# Reshaping a nanobody against a DUF2188 domain-containing protein

A histidine sits on one strand of the target, a DUF2188 domain-containing protein, where it meets the CDR3 loop of a 121-residue nanobody. Its ring is a versatile partner, able to lie against a nonpolar side chain, donate a hydrogen bond or accept one.

Target sequence: MFNVIVTVTYHFSGAARRFALPERFTNRERAEKAAQQVNHTSYMDDGVTRIVTHAAEVVEVRHV

Starting nanobody: QVQLVESGGGLVQAGGSLRLSCAASGFISRFSITHWYRQAPGKEREWVAAIDSLDDIPHYADSVKGRFTISRDNAKNTVYLQMNSLKPEDTAVYYCNVNQPGGAGRDEHYWGQGTQVTVSS

Predicted starting complex, target first:
Amino acid sequence: MFNVIVTVTYHFSGAARRFALPERFTNRERAEKAAQQVNHTSYMDDGVTRIVTHAAEVVEVRHV
Amino acid sequence: QVQLVESGGGLVQAGGSLRLSCAASGFISRFSITHWYRQAPGKEREWVAAIDSLDDIPHYADSVKGRFTISRDNAKNTVYLQMNSLKPEDTAVYYCNVNQPGGAGRDEHYWGQGTQVTVSS
């Protein structure tokens, strides 16, 4: 099983939050495609100054 | 294809309150981030606040912390900016902006036309 883990970074404050998307994947390739749709950086209208970054990674989920 | 309409601006005395709305039509991604910016005459556009659709966590510029509250009503596809304890320095045109992932790895940016807020002393 695979989860997509999202880190949201707010560049003005330096705060970050990390959480899993609710979708669960049985296939790594499908999880990777989902992660690509998450990856996103919001910029100020100068096109250079970052506001918020969504960074996604695929993590294999194992039983504990 | 996303259209944003701001409303709720007006003239208010210092210490007063206003609530701005940003109504969106068209497709808004669950990965979108909605911002409020403001621009006073002769000044650079200033970022004010943001709310992330993923977690509904708000973020504020230091100049408005404790006075302004950004929120989202998903059912109405609308983002609000509640402005309390208004000061003459808050006088500006307020713009909402939606930023979301687009095709080919490029960001999509949508802007409203703005709503005037004037705070008299």

All structures and binding changes here come from a model's predictions, and none is measured. Residues are numbered sequentially along each chain, not by an antibody scheme.

At the start, CDR1 reaches target L21, V38 and V52, CDR2 covers target Y10, R17, F19 and H54, and CDR3 meets target S42 and that histidine, H40. Each round changes the parent, meaning the best nanobody so far.

## Round 1: I33V + I57V

Both changes shorten an isoleucine by one carbon. I33 in CDR1 rests against target V52 and H54, and I57 in CDR2 against target R17. The predicted affinity is essentially unaltered, so the parent stays.

V33 keeps target V52 but loses H54, V57 still meets target R17, and binder D55 now touches target F19. Neither position seems to need the extra carbon.

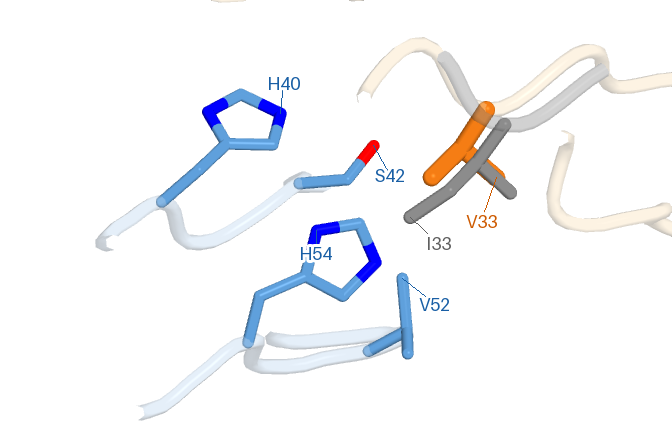
I33V beside target H40, S42, V52 and H54, with the old side chain gray, the new one orange and target residues blue. Throughout, dashed lines are the polar contacts of just the one model drawn; the description keeps to bonds found in a majority of the models.

## Round 2: D56S + N99D

D56 in CDR2 has no lasting contact with the target, while N99 in CDR3 hydrogen-bonds to target S42. According to the model, the pair leaves binding about where it was, and it is not kept.

S56 also finds no steady partner. D99, nearly the same shape as asparagine, preserves the bond and adds contact with target H40, without evident benefit in this combination.

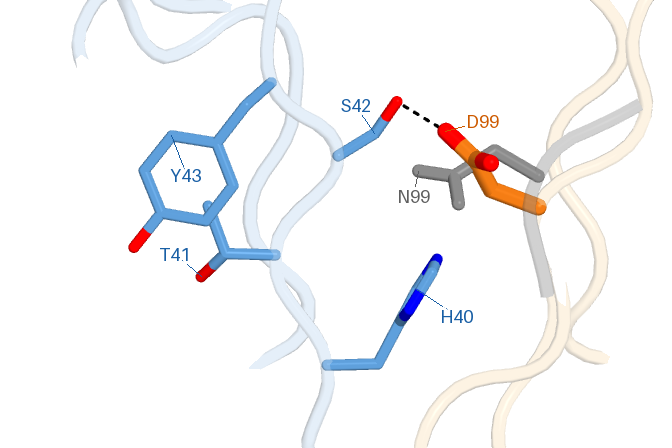
N99D beside target H40, T41, S42 and Y43.

## Round 3: D52I + I57D

D52 in CDR2 hydrogen-bonds to target Y10 and H54, and I57 lies against target R17. As a result of exchanging their side chains, predicted affinity is lost, and the parent stands.

The model cannot place this variant reliably. An isoleucine side chain cannot hydrogen-bond, and aspartate offers little nonpolar surface, so either change could be responsible.

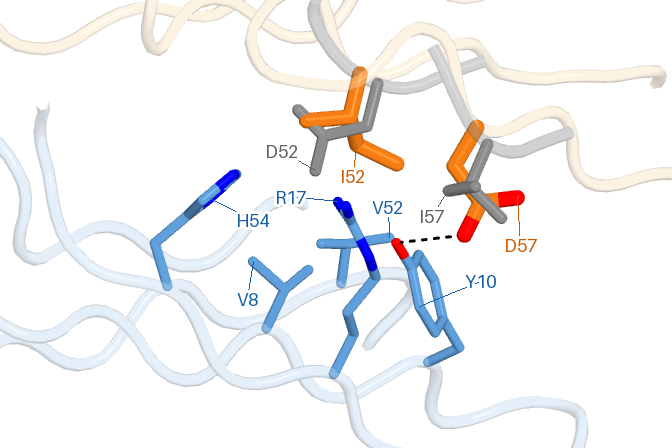
D52I + I57D near target Y10, R17 and H54.

## Round 4: H59W + Q100S

H59 in CDR2 leans on target Y10, and Q100 in CDR3 only grazes target H40. Modelled binding by the variant trails that of the parent, so both changes are dropped.

No dependable complex emerges. Tryptophan's larger ring system may crowd the space beside target Y10, although a contribution from Q100S cannot be excluded.

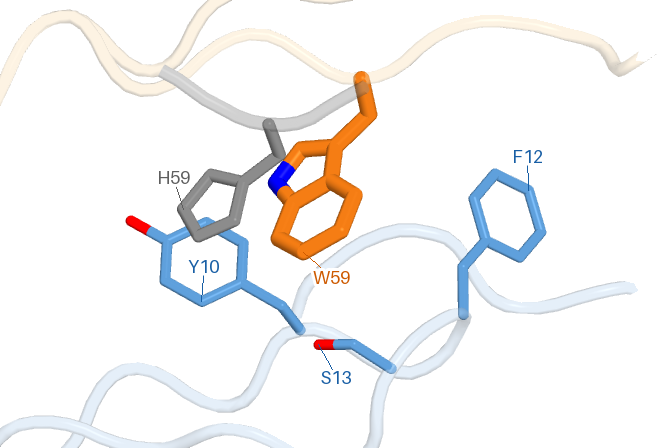
H59W near target Y10, F12 and S13.

## Round 5: I33T + H35S + I57Y

I33 touches target V52 and H54, and I57 touches target R17. H35 in CDR1 hydrogen-bonds to target S42 and rests on I51. Computed affinity is about unchanged, and the parent is retained.

T33 keeps target V52, S35 merely brushes target I51, and Y57 lies against target R17. The tyrosine may offset the thinner CDR1 contacts, or those contacts may matter little here.

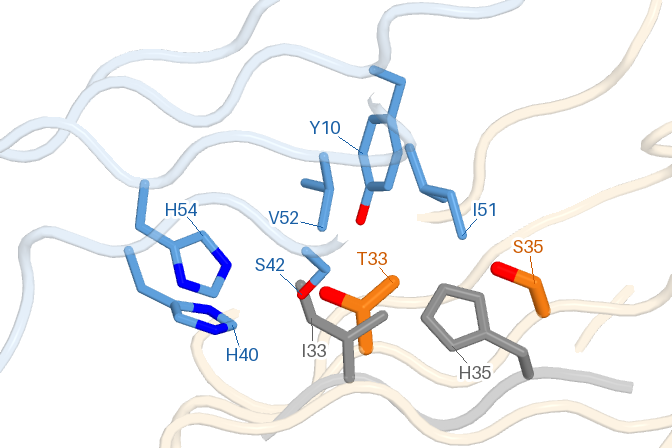
I33T + H35S near target S42, I51, V52 and H54.

## Round 6: D55Q + I57E + P101L

D55 in CDR2 skims target Y10 and R17, I57 contacts that arginine, and P101 in CDR3 sits against target H40. The model predicts that these changes decrease binding, and they are discarded.

The variant's placement is uncertain. Proline restricts the backbone, so leucine may loosen CDR3. Alternatively, position 57 may disfavor an acid despite the nearby arginine, as round 3 also suggests.

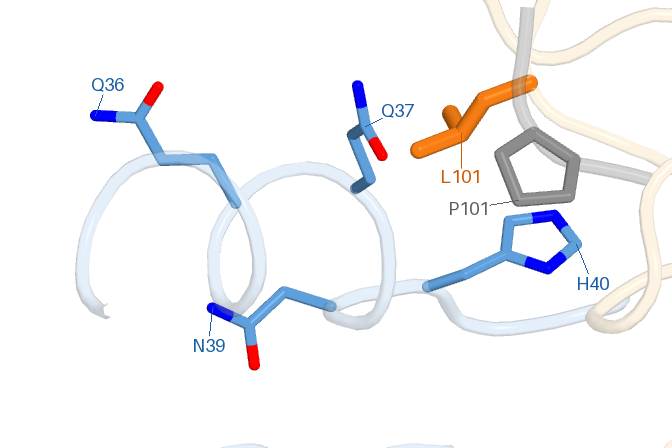
P101L near target Q36, Q37, N39 and H40.

## Round 7: F31I + D55Y + P101L

F31 in CDR1 nestles against target L21 and V38, D55 lightly touches target Y10 and R17, and P101 meets target H40. With these changes, expected affinity falls, and the parent remains.

There is no trustworthy structure to inspect. Isoleucine may cover the nonpolar patch less well than a phenyl ring, but P101L, shared with round 6, is also a suspect.

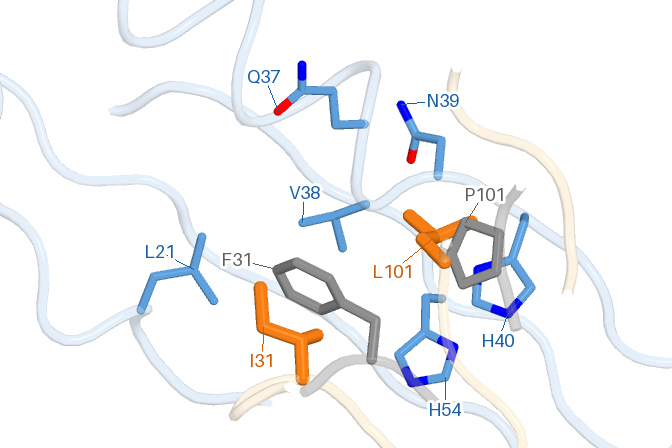
F31I + P101L near target L21, V38, H40 and H54.

## Round 8: D52N + I57V + N99S

D52 bonds to target Y10 and H54, I57 rests on target R17, and N99 bonds to target S42. The variant's predicted binding resembles the parent's, so nothing carries forward.

N52 keeps the bond to target H54, V57 shifts onto target Y10, and S99 bonds to target H40. The backbone of binder F31 also gains a bond to target H54. Small polar side chains seem able to trade partners here at little net cost.

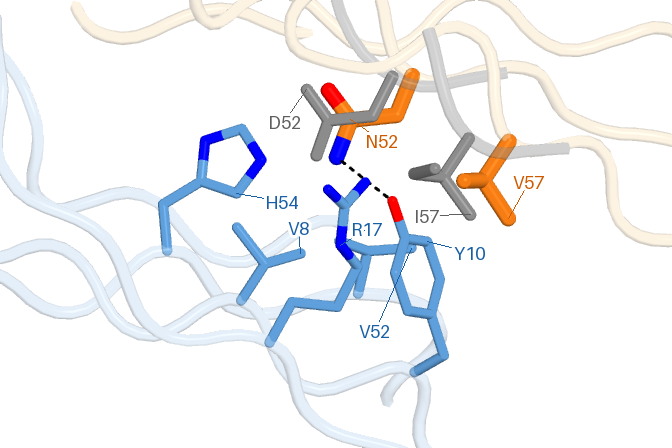
D52N + I57V near target Y10, R17 and H54.

## Round 9: I57V + N99D

I57 again starts against target R17, and N99 is hydrogen-bonded to target S42. Predicted affinity is improved, and this variant becomes the parent.

V57 lies against target Y10, and D99 hydrogen-bonds to target H40 as well as S42. Binder I33 loses target H54, and binder H35 loses target I51. A carboxylate can accept bonds from a histidine and a serine together, which plausibly suits this strand. Yet each change has appeared in a neutral round, so the benefit seems to depend on the combination.

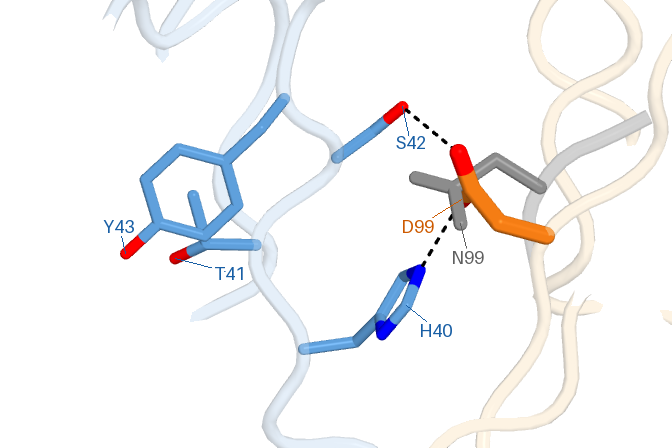
N99D beside target H40, T41, S42 and Y43.

## Round 10: F31L + D52P + L54A

In the new parent, F31 contacts target L21 and V38, D52 bonds to target H54, and L54 in CDR2 lies against target F19 and H54. According to the model, the changes greatly decrease binding, and none is kept.

The nanobody finds no convincing position. Leucine and alanine remove nonpolar bulk, while proline removes a hydrogen-bonding group and may distort CDR2. Any of these could contribute.

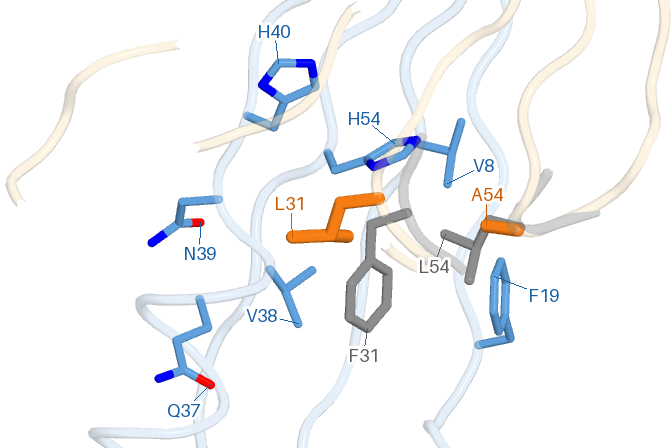
F31L + L54A, with the variant laid onto the earlier design's pose, near target F19, V38 and H54.

## Round 11: I33V + D56S + A104G

I33 now rests against target S42, while D56 and CDR3's A104 have no steady partners. As a result of these changes, a great deal of predicted affinity is gained. The variant becomes the parent, with I57V + N99D still in place.

V33 stays on target S42, S56 remains unengaged, and G104 brushes target Q36 and Q37. More happens elsewhere. The backbone of binder F31 bonds to target H40, binder D52 switches its bond from target H54 to Y10, and binder P101 gains target V38. Binder L54 leaves target H54, and binder D107 loses its bond to target H40.

The new side chains' own contacts do not explain the gain. Smaller residues and a flexible glycine may let the loops settle differently, but no single change can take the credit.

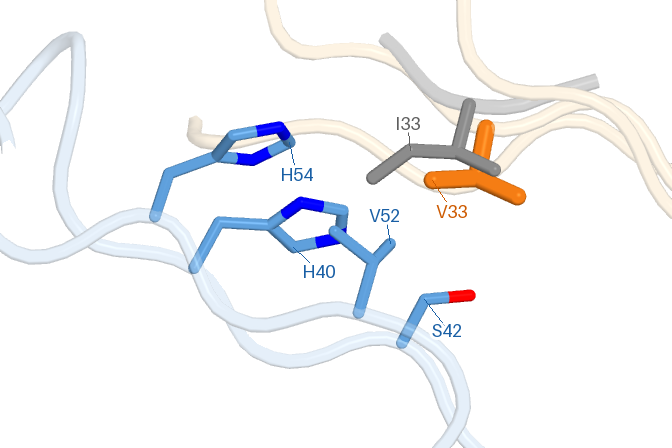
I33V beside target H40, S42, V52 and H54.

## Round 12: S29N + D55M + P101R

S29 in CDR1 grazes target Q37. D55 now hydrogen-bonds to target Y10 and forms a salt bridge with R17, while P101 fits against target Q37, V38 and H40. Modelled binding falls behind that of the parent, which is kept.

N29 has no steady contact, and M55 touches target Y10 and R17 without the polar bonds. R101 contacts target Q37 and bonds to the backbone of target N39. Binder G103 gains a backbone bond to target Q37, but binder F31 loses its own to target H40. The new bonds probably fail to repay the loss of the salt bridge and the proline's fit.

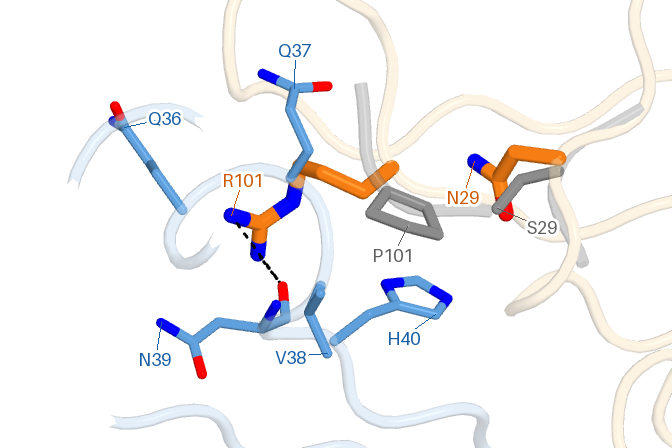
P101R + S29N near target Q37, V38, N39 and H40.

## Round 13: L54W + G103S

L54 sits against target V8 and F19, and G103 in CDR3 just reaches target Q37. Computed affinity is severely compromised, and the parent stays.

W54 contacts target F19, L21 and P22 but not V8, and S103 makes no lasting contact. Binder F31 loses its backbone bond to target H40, and binder D55 no longer lies against target Y10. The bulky ring may displace its neighbors, or serine may restrict a turn that glycine allows.

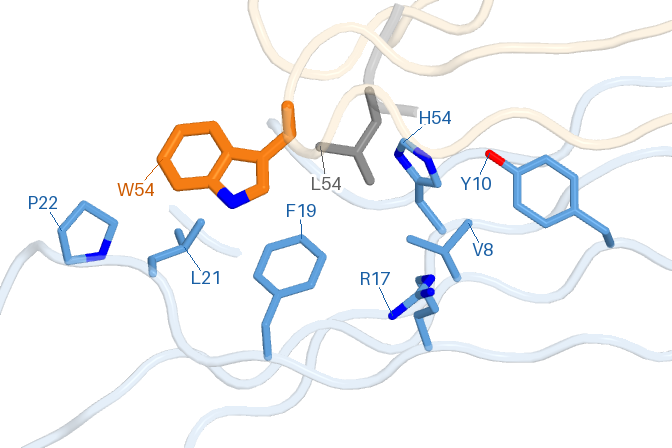
L54W near target V8, F19, L21 and P22.

## Round 14: F31L + D52M

F31 presses against target V38 and H54, and its backbone bonds to target H40 and H54. D52 touches and hydrogen-bonds to target Y10. The model predicts far weaker binding, so the pair is set aside.

No reliable arrangement is found. Methionine is longer than aspartate and a poor hydrogen-bond partner, while leucine lacks phenylalanine's flat face. Either could unseat its loop.

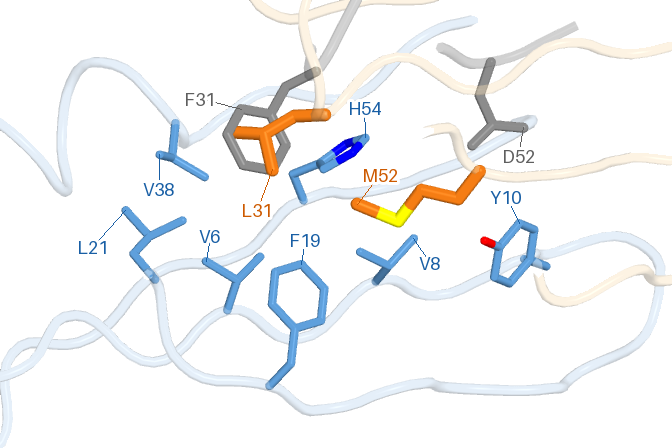
F31L + D52M near target Y10, V38 and H54.

## Round 15: V33I + D99N

Both changes restore starting residues. V33 touches target S42, and D99 bonds to target H40 and S42. As a result, much predicted affinity is lost, and the parent is unchanged.

The model cannot settle on a complex, although the starting design accommodates both residues. The rearranged interface may have less room at position 33, or depend more on the carboxylate at 99.

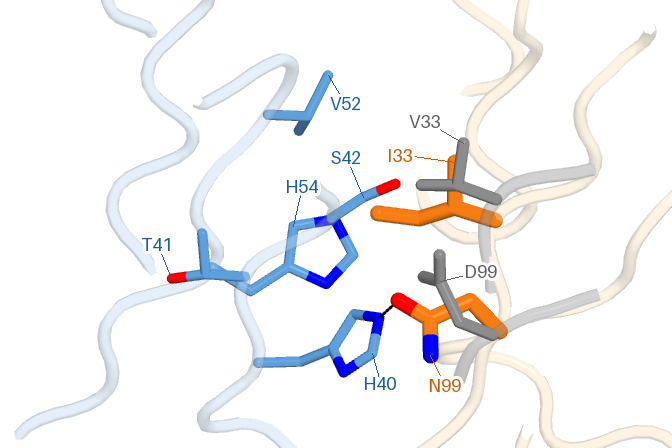
D99N + V33I near target H40, S42, V52 and H54.

## Round 16: D99N + G104S

D99 bridges target H40 and S42, while G104 skims target Q36 and Q37. The variant's expected binding lags far behind the parent's, and it is dropped.

N99 bonds to target S42 but not H40, and S104 has no steady partner. Farther away, binder F31, D55 and H59 lose their packing against target H54, Y10 and F12, respectively. Losing either the histidine bond or glycine's flexibility may shift the whole nanobody.

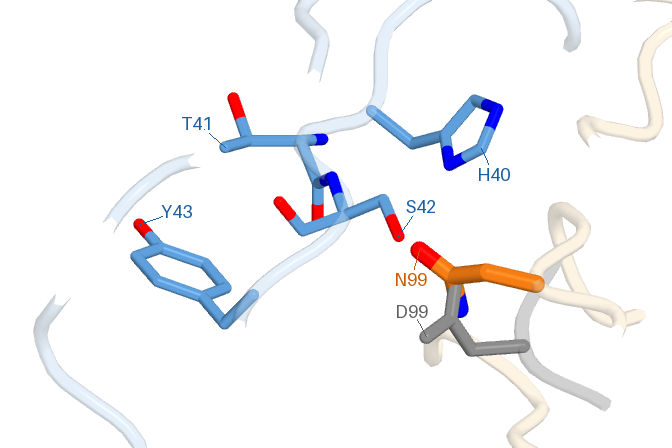
D99N beside target H40, T41, S42 and Y43.

## Round 17: D52E + D99G

D52 bonds to target Y10, and D99 to target H40 and S42. Predicted affinity is sharply reduced, so the parent is retained.

The variant has no well-defined placement. Glycine removes the side chain that bridges the histidine and serine, a likely cost. Glutamate keeps the charge at 52, but its extra length may misplace the carboxylate.

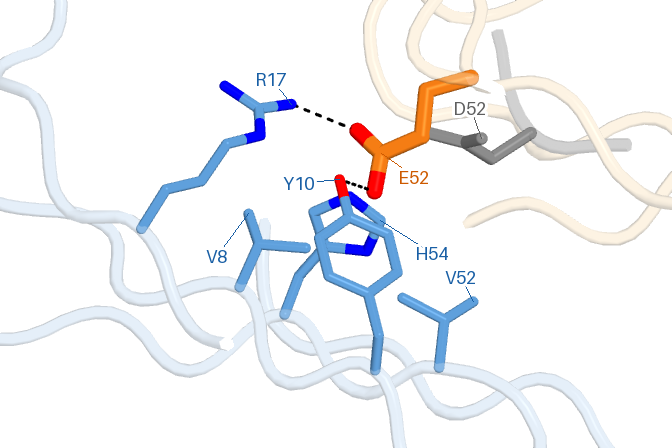
D52E near target Y10, R17 and H54.

## Round 18: F31L + D55H + P101R

F31 lies against target V38 and H54, D55 engages target Y10 and R17, and P101 contacts target Q37, V38 and H40. According to the model, binding decreases greatly, and the changes are not adopted.

L31 retains only target V38, and H55 touches target R17 without a salt bridge. R101 contacts target Q37 and H40 and bonds to the N39 backbone, while binder D107 regains its bond to target H40. The losses in CDR1 and CDR2 probably outweigh these added bonds.

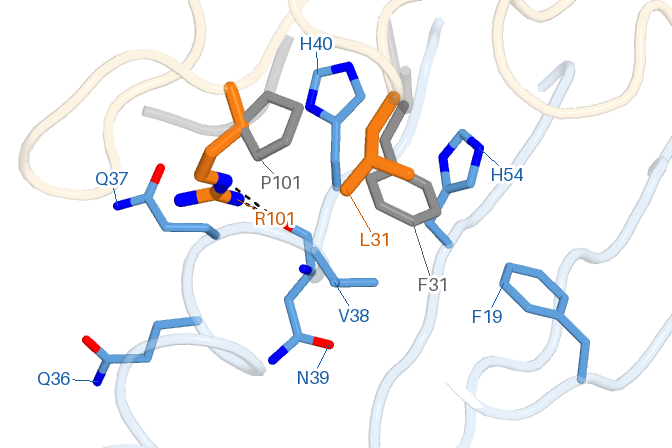
F31L + P101R near target Q37, V38, N39, H40 and H54.

## Round 19: V33I + P101L

V33 rests on target S42, and P101 on target Q37, V38 and H40. With both side chains enlarged, predicted affinity drops steeply, and the parent stands.

The model offers no dependable structure. Crowding at 33 or a looser CDR3 could explain this. Both changes occur in earlier losing variants, though never alone.

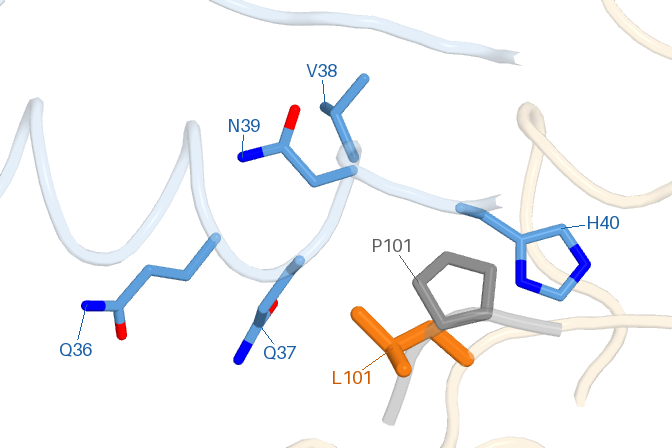
P101L near target Q37, V38 and H40.

## The resulting nanobody

The best design is the round 11 variant, carrying I33V + D56S + I57V + N99D + A104G. Its predicted binding is far better than the starting nanobody's, though the model is only moderately confident in the interface.

Final sequence: QVQLVESGGGLVQAGGSLRLSCAASGFISRFSVTHWYRQAPGKEREWVAAIDSLDSVPHYADSVKGRFTISRDNAKNTVYLQMNSLKPEDTAVYYCNVDQPGGGGRDEHYWGQGTQVTVSS

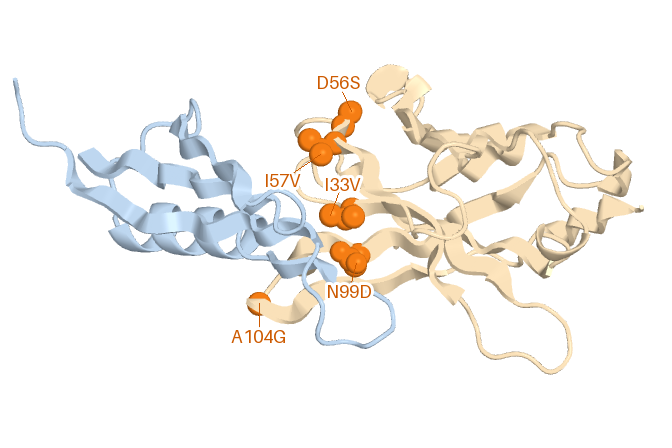
The whole final complex, with the target pale blue, the binder pale orange and side chains that differ from the start as orange spheres.

## What this target wants from a binder

The predictions favor short polar side chains facing the polar groups on the target's strands. Aspartate at binder position 99 bridges target H40 and S42, and binder H35 also bonds to that serine. Aspartates at 52 and 55 engage target Y10, with 55 also pairing with target R17. Asparagine at 52 appears tolerable in an early combination.

Around these bonds, the predictions favor closely fitted nonpolar residues: phenylalanine at 31 against target V38 and H54, leucine at 54 against target V8 and F19, and proline at 101 against target Q37, V38 and H40. Binder H59 and framework W47 cover target F12 and I51. Valines at 33 and 57, serine at 56 and glycine at 104 complete the favored set.

The predictions disfavor variants that replace binder F31, D55, D99 or P101, put a nonpolar or longer residue at 52, place an acid at 57, introduce tryptophan at 54 or 59, or swap glycine for serine at 103 or 104. Every such change comes with others, so these cautions apply most firmly to the combinations modelled.